Side-chain swaps in a minibinder for an Acetobacteraceae phosphotransferase

The target is a phosphotransferase from Acetobacteraceae, or possibly one domain of it: MLDRAGILSLIPHGGASCLLDRVEAWSPGMVRCTTLAHLDPGNVLRRAGRLGTICGVEMGLQAAALHGAMCGGKAPSRPGYLASLRAVQFATGRLDDPGHGMLTVTAILEHGDERALAYGFDVQSATGASLVSGRAIVVLQAGS

The starting design is a 75-residue minibinder: RKIIKFNFTKEEHKVHASFLDLIQEEFIKKNNEGEVFIEPVLEKLIKKWKGKIKDKQLEKVIIYLLYFFLYEEEN

The two are predicted to dock like this:
Amino acid sequence: MLDRAGILSLIPHGGASCLLDRVEAWSPGMVRCTTLAHLDPGNVLRRAGRLGTICGVEMGLQAAALHGAMCGGKAPSRPGYLASLRAVQFATGRLDDPGHGMLTVTAILEHGDERALAYGFDVQSATGASLVSGRAIVVLQAGS
Amino acid sequence: RKIIKFNFTKEEHKVHASFLDLIQEEFIKKNNEGEVFIEPVLEKLIKKWKGKIKDKQLEKVIIYLLYFFLYEEEN
Repeated sequence: MLDRAGILSLIPHGGASCLLDRVEAWSPGMVRCTTLAHLDPGNVLRRAGRLGTICGVEMGLQAAALHGAMCGGKAPSRPGYLASLRAVQFATGRLDDPGHGMLTVTAILEHGDERALAYGFDVQSATGASLVSGRAIVVLQAGS
Repeated sequence: RKIIKFNFTKEEHKVHASFLDLIQEEFIKKNNEGEVFIEPVLEKLIKKWKGKIKDKQLEKVIIYLLYFFLYEEEN
């Protein structure tokens, strides 16, 4: 549906910071993306040649930001900021394992109103195993 | 309207990666339970990096890490 160039046009993550390759599906309640960024030896989040599982949280946050941009033309008048992360689970020791295959990154808008959004995110291996999951709370600033 | 884009230097990417390490450290302390608030982690990141990169570079990364929806003026 949406390629990397389209994703880059919608989120603040420029160039090498963007960790999502393609949008496979989206709706008012969710977005599903795919990526091979975990296997890129040039991934800018690598430390000592490895990509830690916390990078899956970053992928989830990018998917949530992308969902907000795709669904909410209305958000432009009010900034949203990341307040907290909760229920973060890691099911692998490192993200840059070729055995994971292409990753599917899903963000689900679990709750939202004019003051806050709650996104659940999940990073799955090509076999459907959840590698990283969690929940992000985004607070919307009051209108000016 | 147009989303504000953040393009980072190598040093700024290191600060970004350092933030993720700090987040992971917070979850390890909590046995992967509970809630990690972002603002206190950003305070730790600032303490870690102040004086090691330009103030404007650190500010840029902090804004990027904090905001989901930040747009520049329309053309």

The binder's N-terminal loop lies along the target's L10 to G14. Its first helix covers the target's nonpolar L45, I54 and L85, with the charged R47 and E58 alongside. Its middle and C-terminal segments make backbone hydrogen bonds to the target strand running from G80 to L85, and the C-terminal loop also reaches the target helix bearing A64 and A65.

All structures and outcomes here are predictions from models, and none has been checked by experiment. Each mutant is made from, and compared with, the working design, meaning the best one so far.

1. The first swap is F to K at position 68, where the ring contacts the target's L61, A64, A65, L82 and V138 and the backbone hydrogen-bonds to G80. It is computed to be neutral. Lysine gives up those contacts but forms a salt bridge with target E58, which may offset the loss. F68 stays.

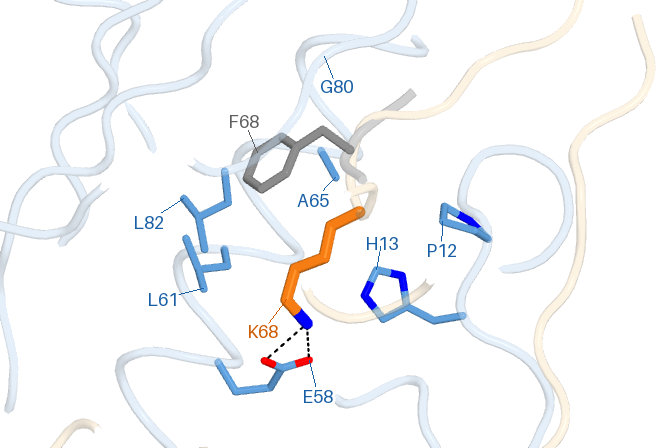
F to K at position 68, with the old side chain gray, the new one orange, and target residues including E58, L61 and L82 blue. In every panel, a dashed line is a polar contact in that particular model; the text follows the consensus of the predictions, so the two can differ.

2. Binder Y67 rests on the target's P79 and Y81. Swapping Y to W at position 67 makes little computed difference. The larger ring also reaches target G80 and Q141, but tyrosine apparently covers enough of this surface, and it remains.

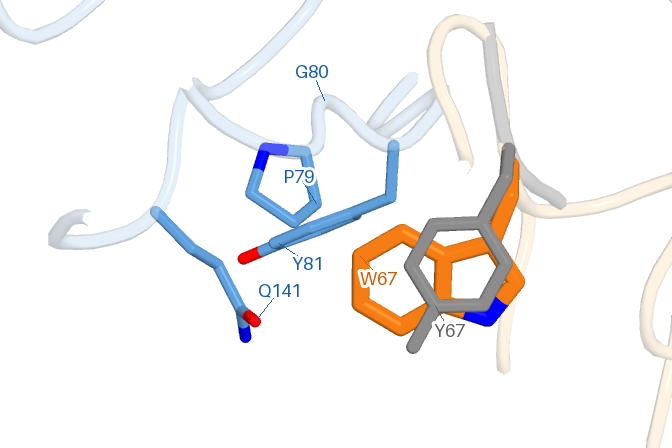
Y to W at position 67, beside target P79, G80, Y81 and Q141.

3. Next comes L to E at position 20, where the first helix presses against the target's L45, I54 and E58. This is computed to be strongly unfavorable and is dropped. The mutant has no reliable predicted placement, so its contacts are unknown. A carboxylate probably suits neither the nonpolar neighbors nor the like charge of E58.

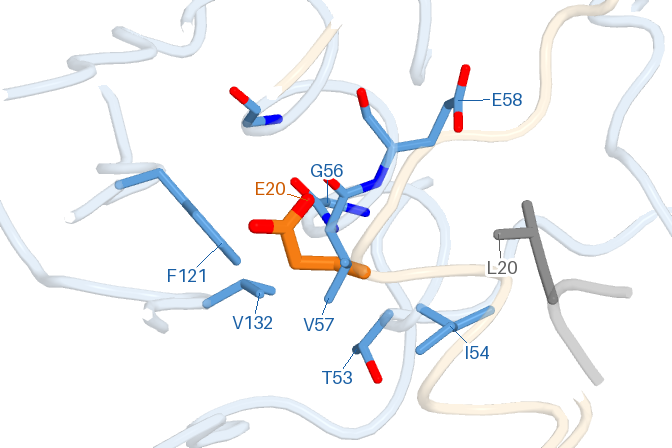
L to E at position 20, overlaid on the working design's pose, near target I54, V57 and E58.

4. In the binder's C-terminal loop, Y to Q at position 71 removes a ring that touches target A75 and P76. The computed effect is neutral, and Y71 is retained. Glutamine only grazes P76, suggesting that this packing contributes little.

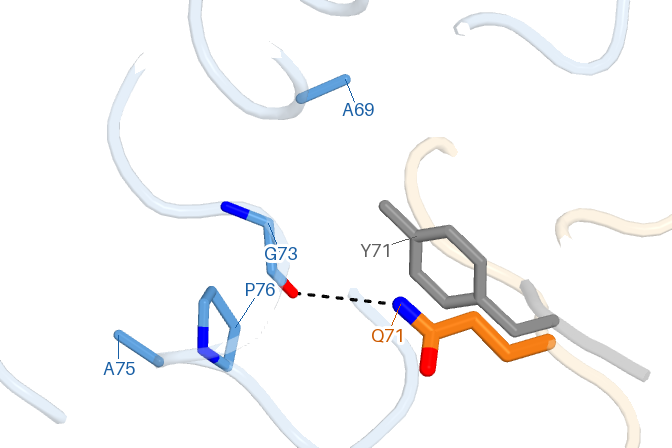
Y to Q at position 71, with target A69, G73, A75 and P76.

5. The swap S to D at position 18 replaces a first-helix serine that just brushes target R47. The mutant is computed to be level with the working design and is set aside. Aspartate forms a salt bridge with R47, perhaps adding little because binder D21 already pairs with that arginine.

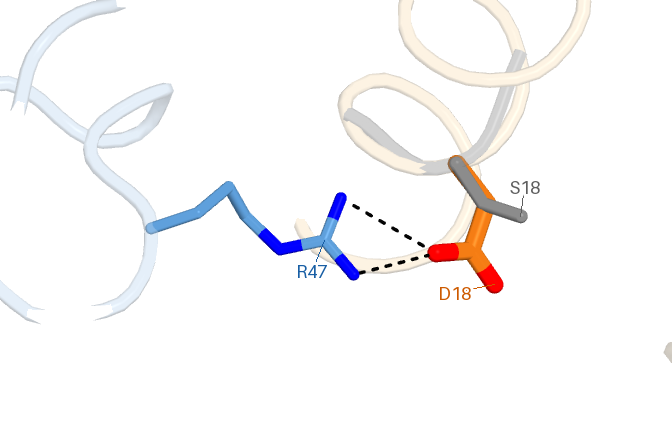
S to D at position 18, next to target R47.

6. Binder F6 leans on target P12 and makes backbone hydrogen bonds with P12 and G14. Changing F to K at position 6 is computed to be neutral. Lysine keeps only faint contact with both, so the contacts do not explain the tolerance. The working design is unchanged.

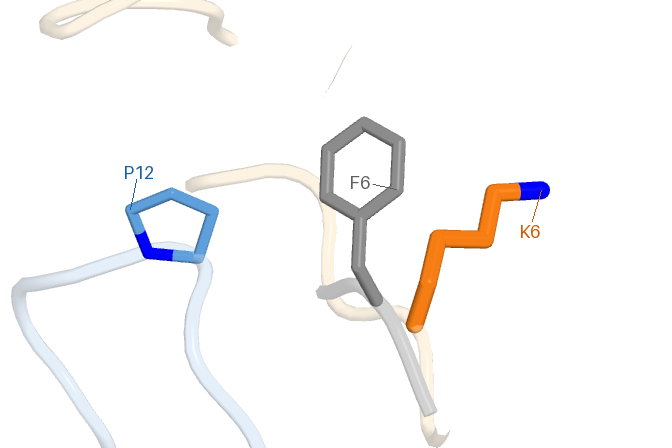
F to K at position 6, beside target P12.

7. This mutant combines I to P at position 3 with L to I at position 65. Binder I3 lies against the target's L10, I11 and P12, while L65 hardly reaches target L82. The pair is computed to be favorable, and both swaps enter the working design. Proline adds contact with target S9 and may stiffen the binder's loop, while I65 stays marginal. This mutant alone cannot divide the credit.

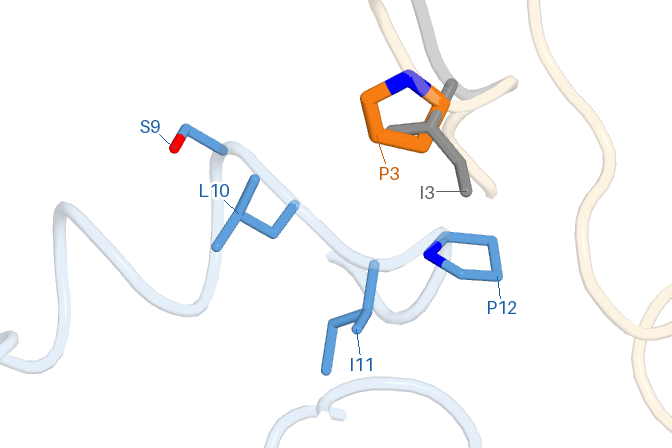
I to P at position 3, against target S9, L10, I11 and P12.

8. With D to E at position 21, the acid that pairs with target R47 grows by one carbon. No real change is computed, so D21 stays. Glutamate keeps the salt bridge and adds some packing, suggesting that the flexible arginine accommodates either length.

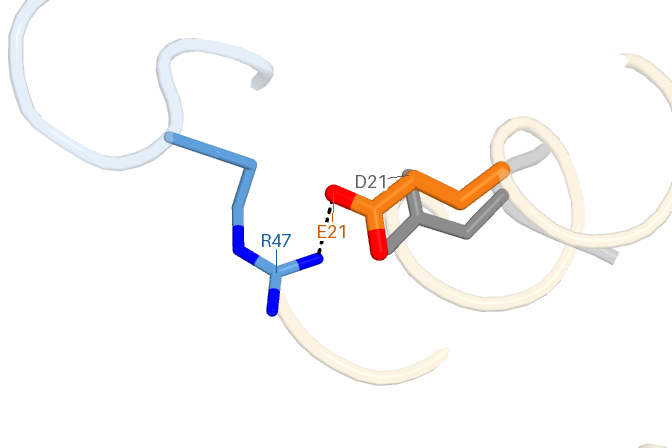
D to E at position 21, with target R47.

9. Here P to Q at position 3 accompanies I to T at position 38. The proline contacts target S9 through P12, and the isoleucine covers target L82 through L85, with a backbone hydrogen bond to A83. Together the swaps are computed to be highly unfavorable, and neither is kept. Glutamine hydrogen-bonds to the target backbone at L10 and I11, while threonine scarcely meets A83. Losing the hold on the strand is a plausible cause, though either swap could contribute.

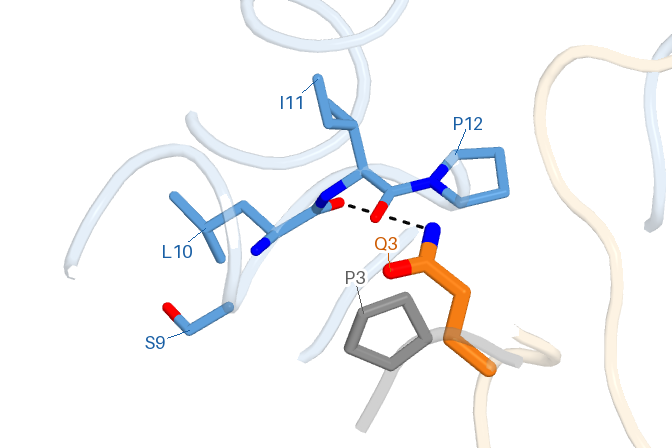
P to Q at position 3, alongside target S9 through P12.

10. The next swap is F to I at position 68. In the working design, this phenylalanine contacts the target's A64, A65 and V138 and shares a backbone hydrogen bond with G80. The change is computed to be favorable and is carried forward. Isoleucine preserves that bond and sits against target A65 and L82, while binder F69 gains its own backbone bond to G80. A compact nonpolar side chain may seat the loop better than either the ring or lysine.

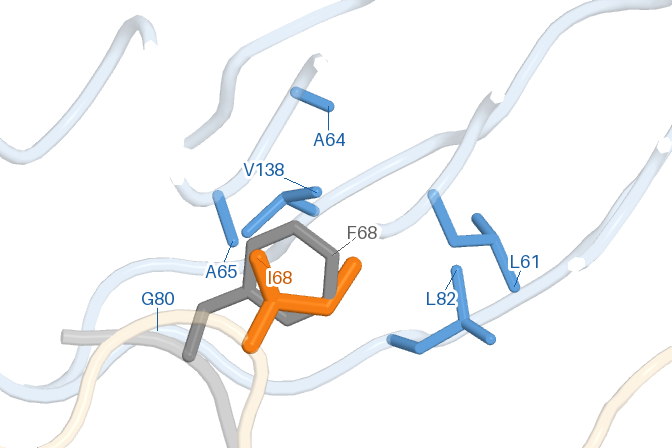
F to I at position 68, among target A64, A65, G80, L82 and V138.

11. Binder F8 makes only glancing contact with target S17. Exchanging F to S at position 8 is computed to be neutral, and the swap is not adopted. Serine and binder H13 both gain hydrogen bonds to S17, but that histidine loses packing against target A16 and S17, so the changes may cancel.

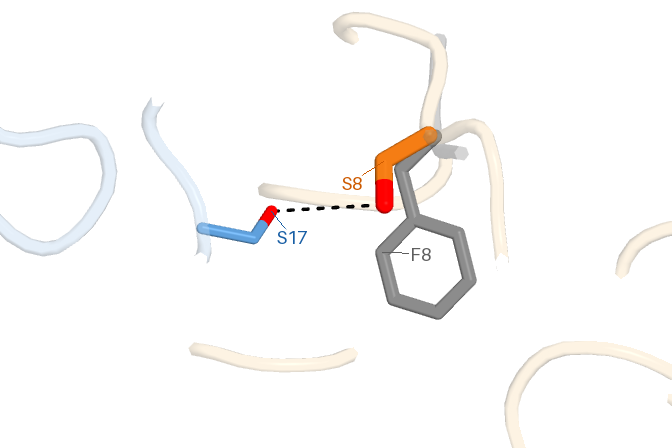
F to S at position 8, near target S17.

12. The swap L to E at position 20 is now made in the updated working design, where leucine touches target L45 and I54. It is again computed to be strongly unfavorable and is discarded. No dependable arrangement of the complex emerges, consistent with this patch tolerating a buried negative charge poorly.

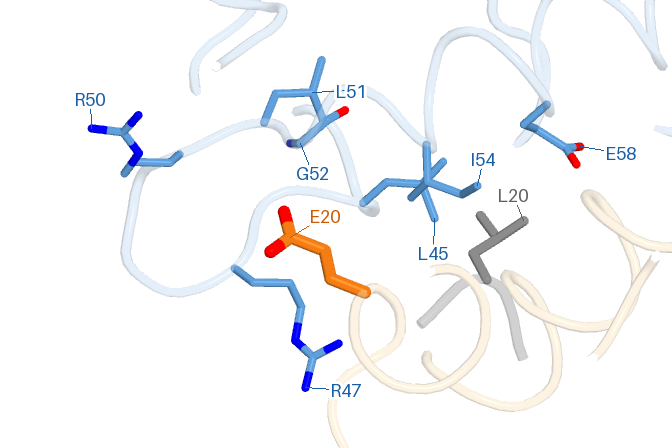
L to E at position 20, overlaid on the working design's pose, near target L45, R47, I54 and E58.

13. This mutant pairs P to I at position 3 with H to N at position 13. The proline spans target S9 through P12, and the binder's histidine meets target A16, S17 and V44. The combination is computed to be unfavorable and is left behind. Isoleucine loses S9 and asparagine retains only V44, so reduced packing at either position could be responsible.

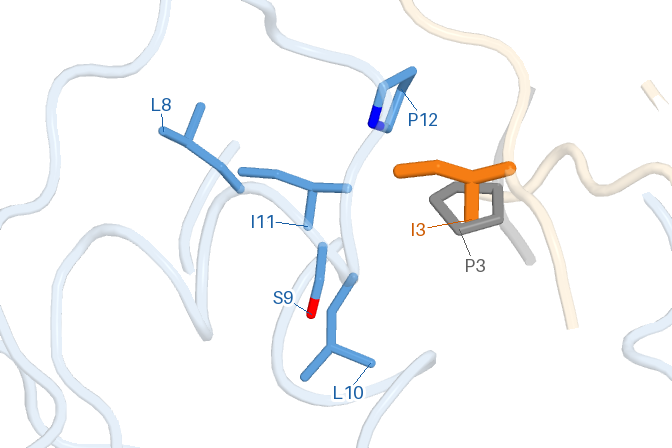
P to I at position 3, with target L8 through P12.

14. Now P to I at position 3 is made alone, removing the same proline from target S9 through P12. This too is computed to be unfavorable, and P3 stays. Isoleucine again misses S9. Because binder I65 is still present, the comparison supports a benefit from proline itself, perhaps through that contact or its restricted backbone.

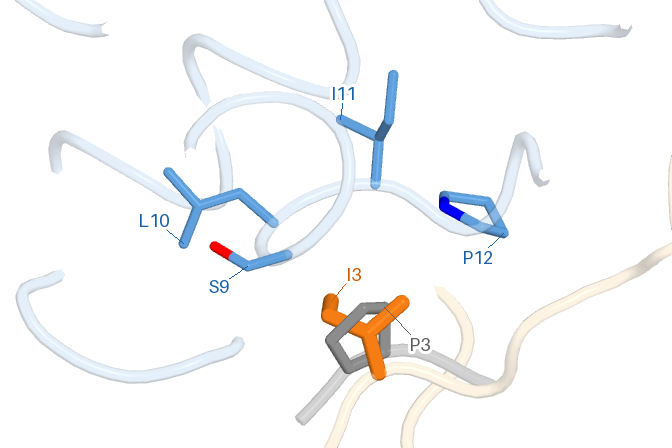
P to I at position 3, beside target S9, L10, I11 and P12.

15. In the binder's third helix, Y64 lies against target H13 and hydrogen-bonds to target S17. The swap Y to R at position 64 is computed to be favorable and joins the working design. Arginine makes the same contacts, so these do not explain the gain. Its positive charge may complement the nearby target E58, although no salt bridge is modelled.

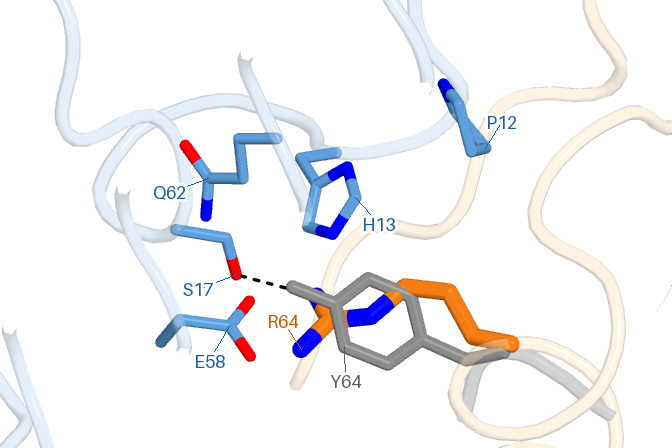
Y to R at position 64, with target P12, H13, S17, E58 and Q62.

16. At the binder's N-terminus, R to L at position 1 replaces a residue that skims target S77. The outcome is computed to be neutral, leaving R1 in place. Leucine makes fuller contact with S77, but packing at a potentially mobile chain end probably counts for little.

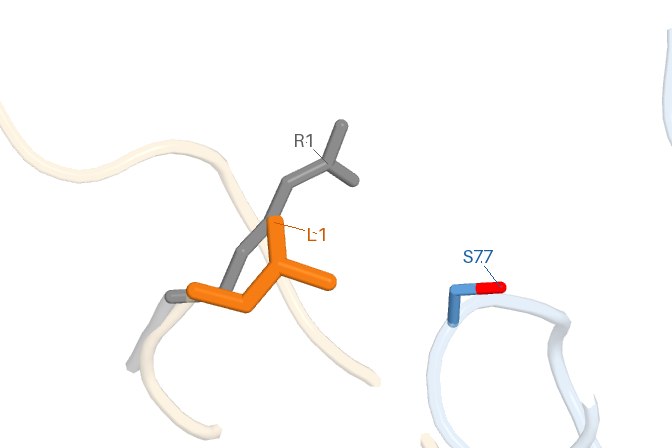
R to L at position 1, next to target S77.

17. The swap L to M at position 20 alters the side chain nestled against target L45, I54 and E58. The mutant is computed to fare about the same, and leucine is kept. Methionine loses L45 but holds the other two. Set beside the glutamate results, this suggests that nonpolar character matters more here than exact shape.

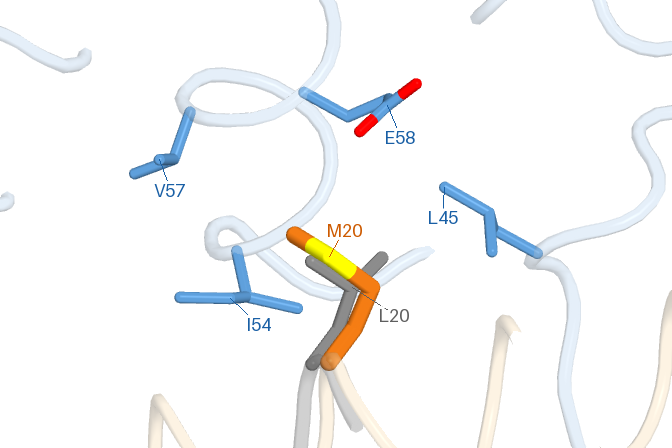
L to M at position 20, among target L45, I54, V57 and E58.

18. Binder I4 has only a slight contact with target P12. Changing I to M at position 4 is computed to be neutral and is not carried forward. Methionine is similarly peripheral, which likely explains the lack of effect.

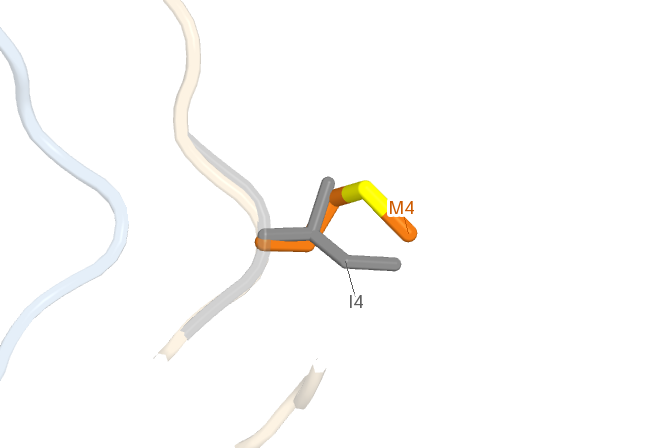
I to M at position 4, with no target residue close enough to be drawn.

The best design overall is mutant 15, which carries P3, R64, I65 and I68. It is computed to be far more favorable than the start, and its interface is predicted with confidence.

Its sequence is: RKPIKFNFTKEEHKVHASFLDLIQEEFIKKNNEGEVFIEPVLEKLIKKWKGKIKDKQLEKVIIRILYIFLYEEEN

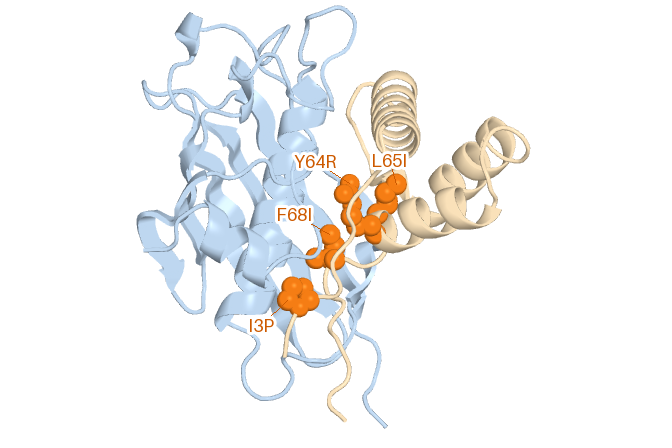
The final complex, with the target pale blue, the binder pale orange, and side chains that differ from the start as orange spheres.

For this target, the predictions favor leucine or methionine at binder position 20, against the patch around target I54. They prefer proline to isoleucine at position 3, beside target S9 through P12, and arginine to tyrosine at position 64, near target H13 and E58. At position 68, they favor isoleucine over phenylalanine or lysine, with the backbone paired to target G80.

The modelled interface also rests on backbone hydrogen bonds from binder V36, I38, L66 and F69 to the target strand, and on an acid at position 21 facing target R47, where aspartate and glutamate serve equally. Binder positions 1, 4, 6, 8, 18, 67 and 71 tolerate the swaps tried, and added contacts there bring no predicted gain. The clearest thing to avoid is glutamate at position 20. Keeping a nonpolar side chain such as isoleucine at position 38 also looks prudent, although the evidence against threonine comes only from a double swap.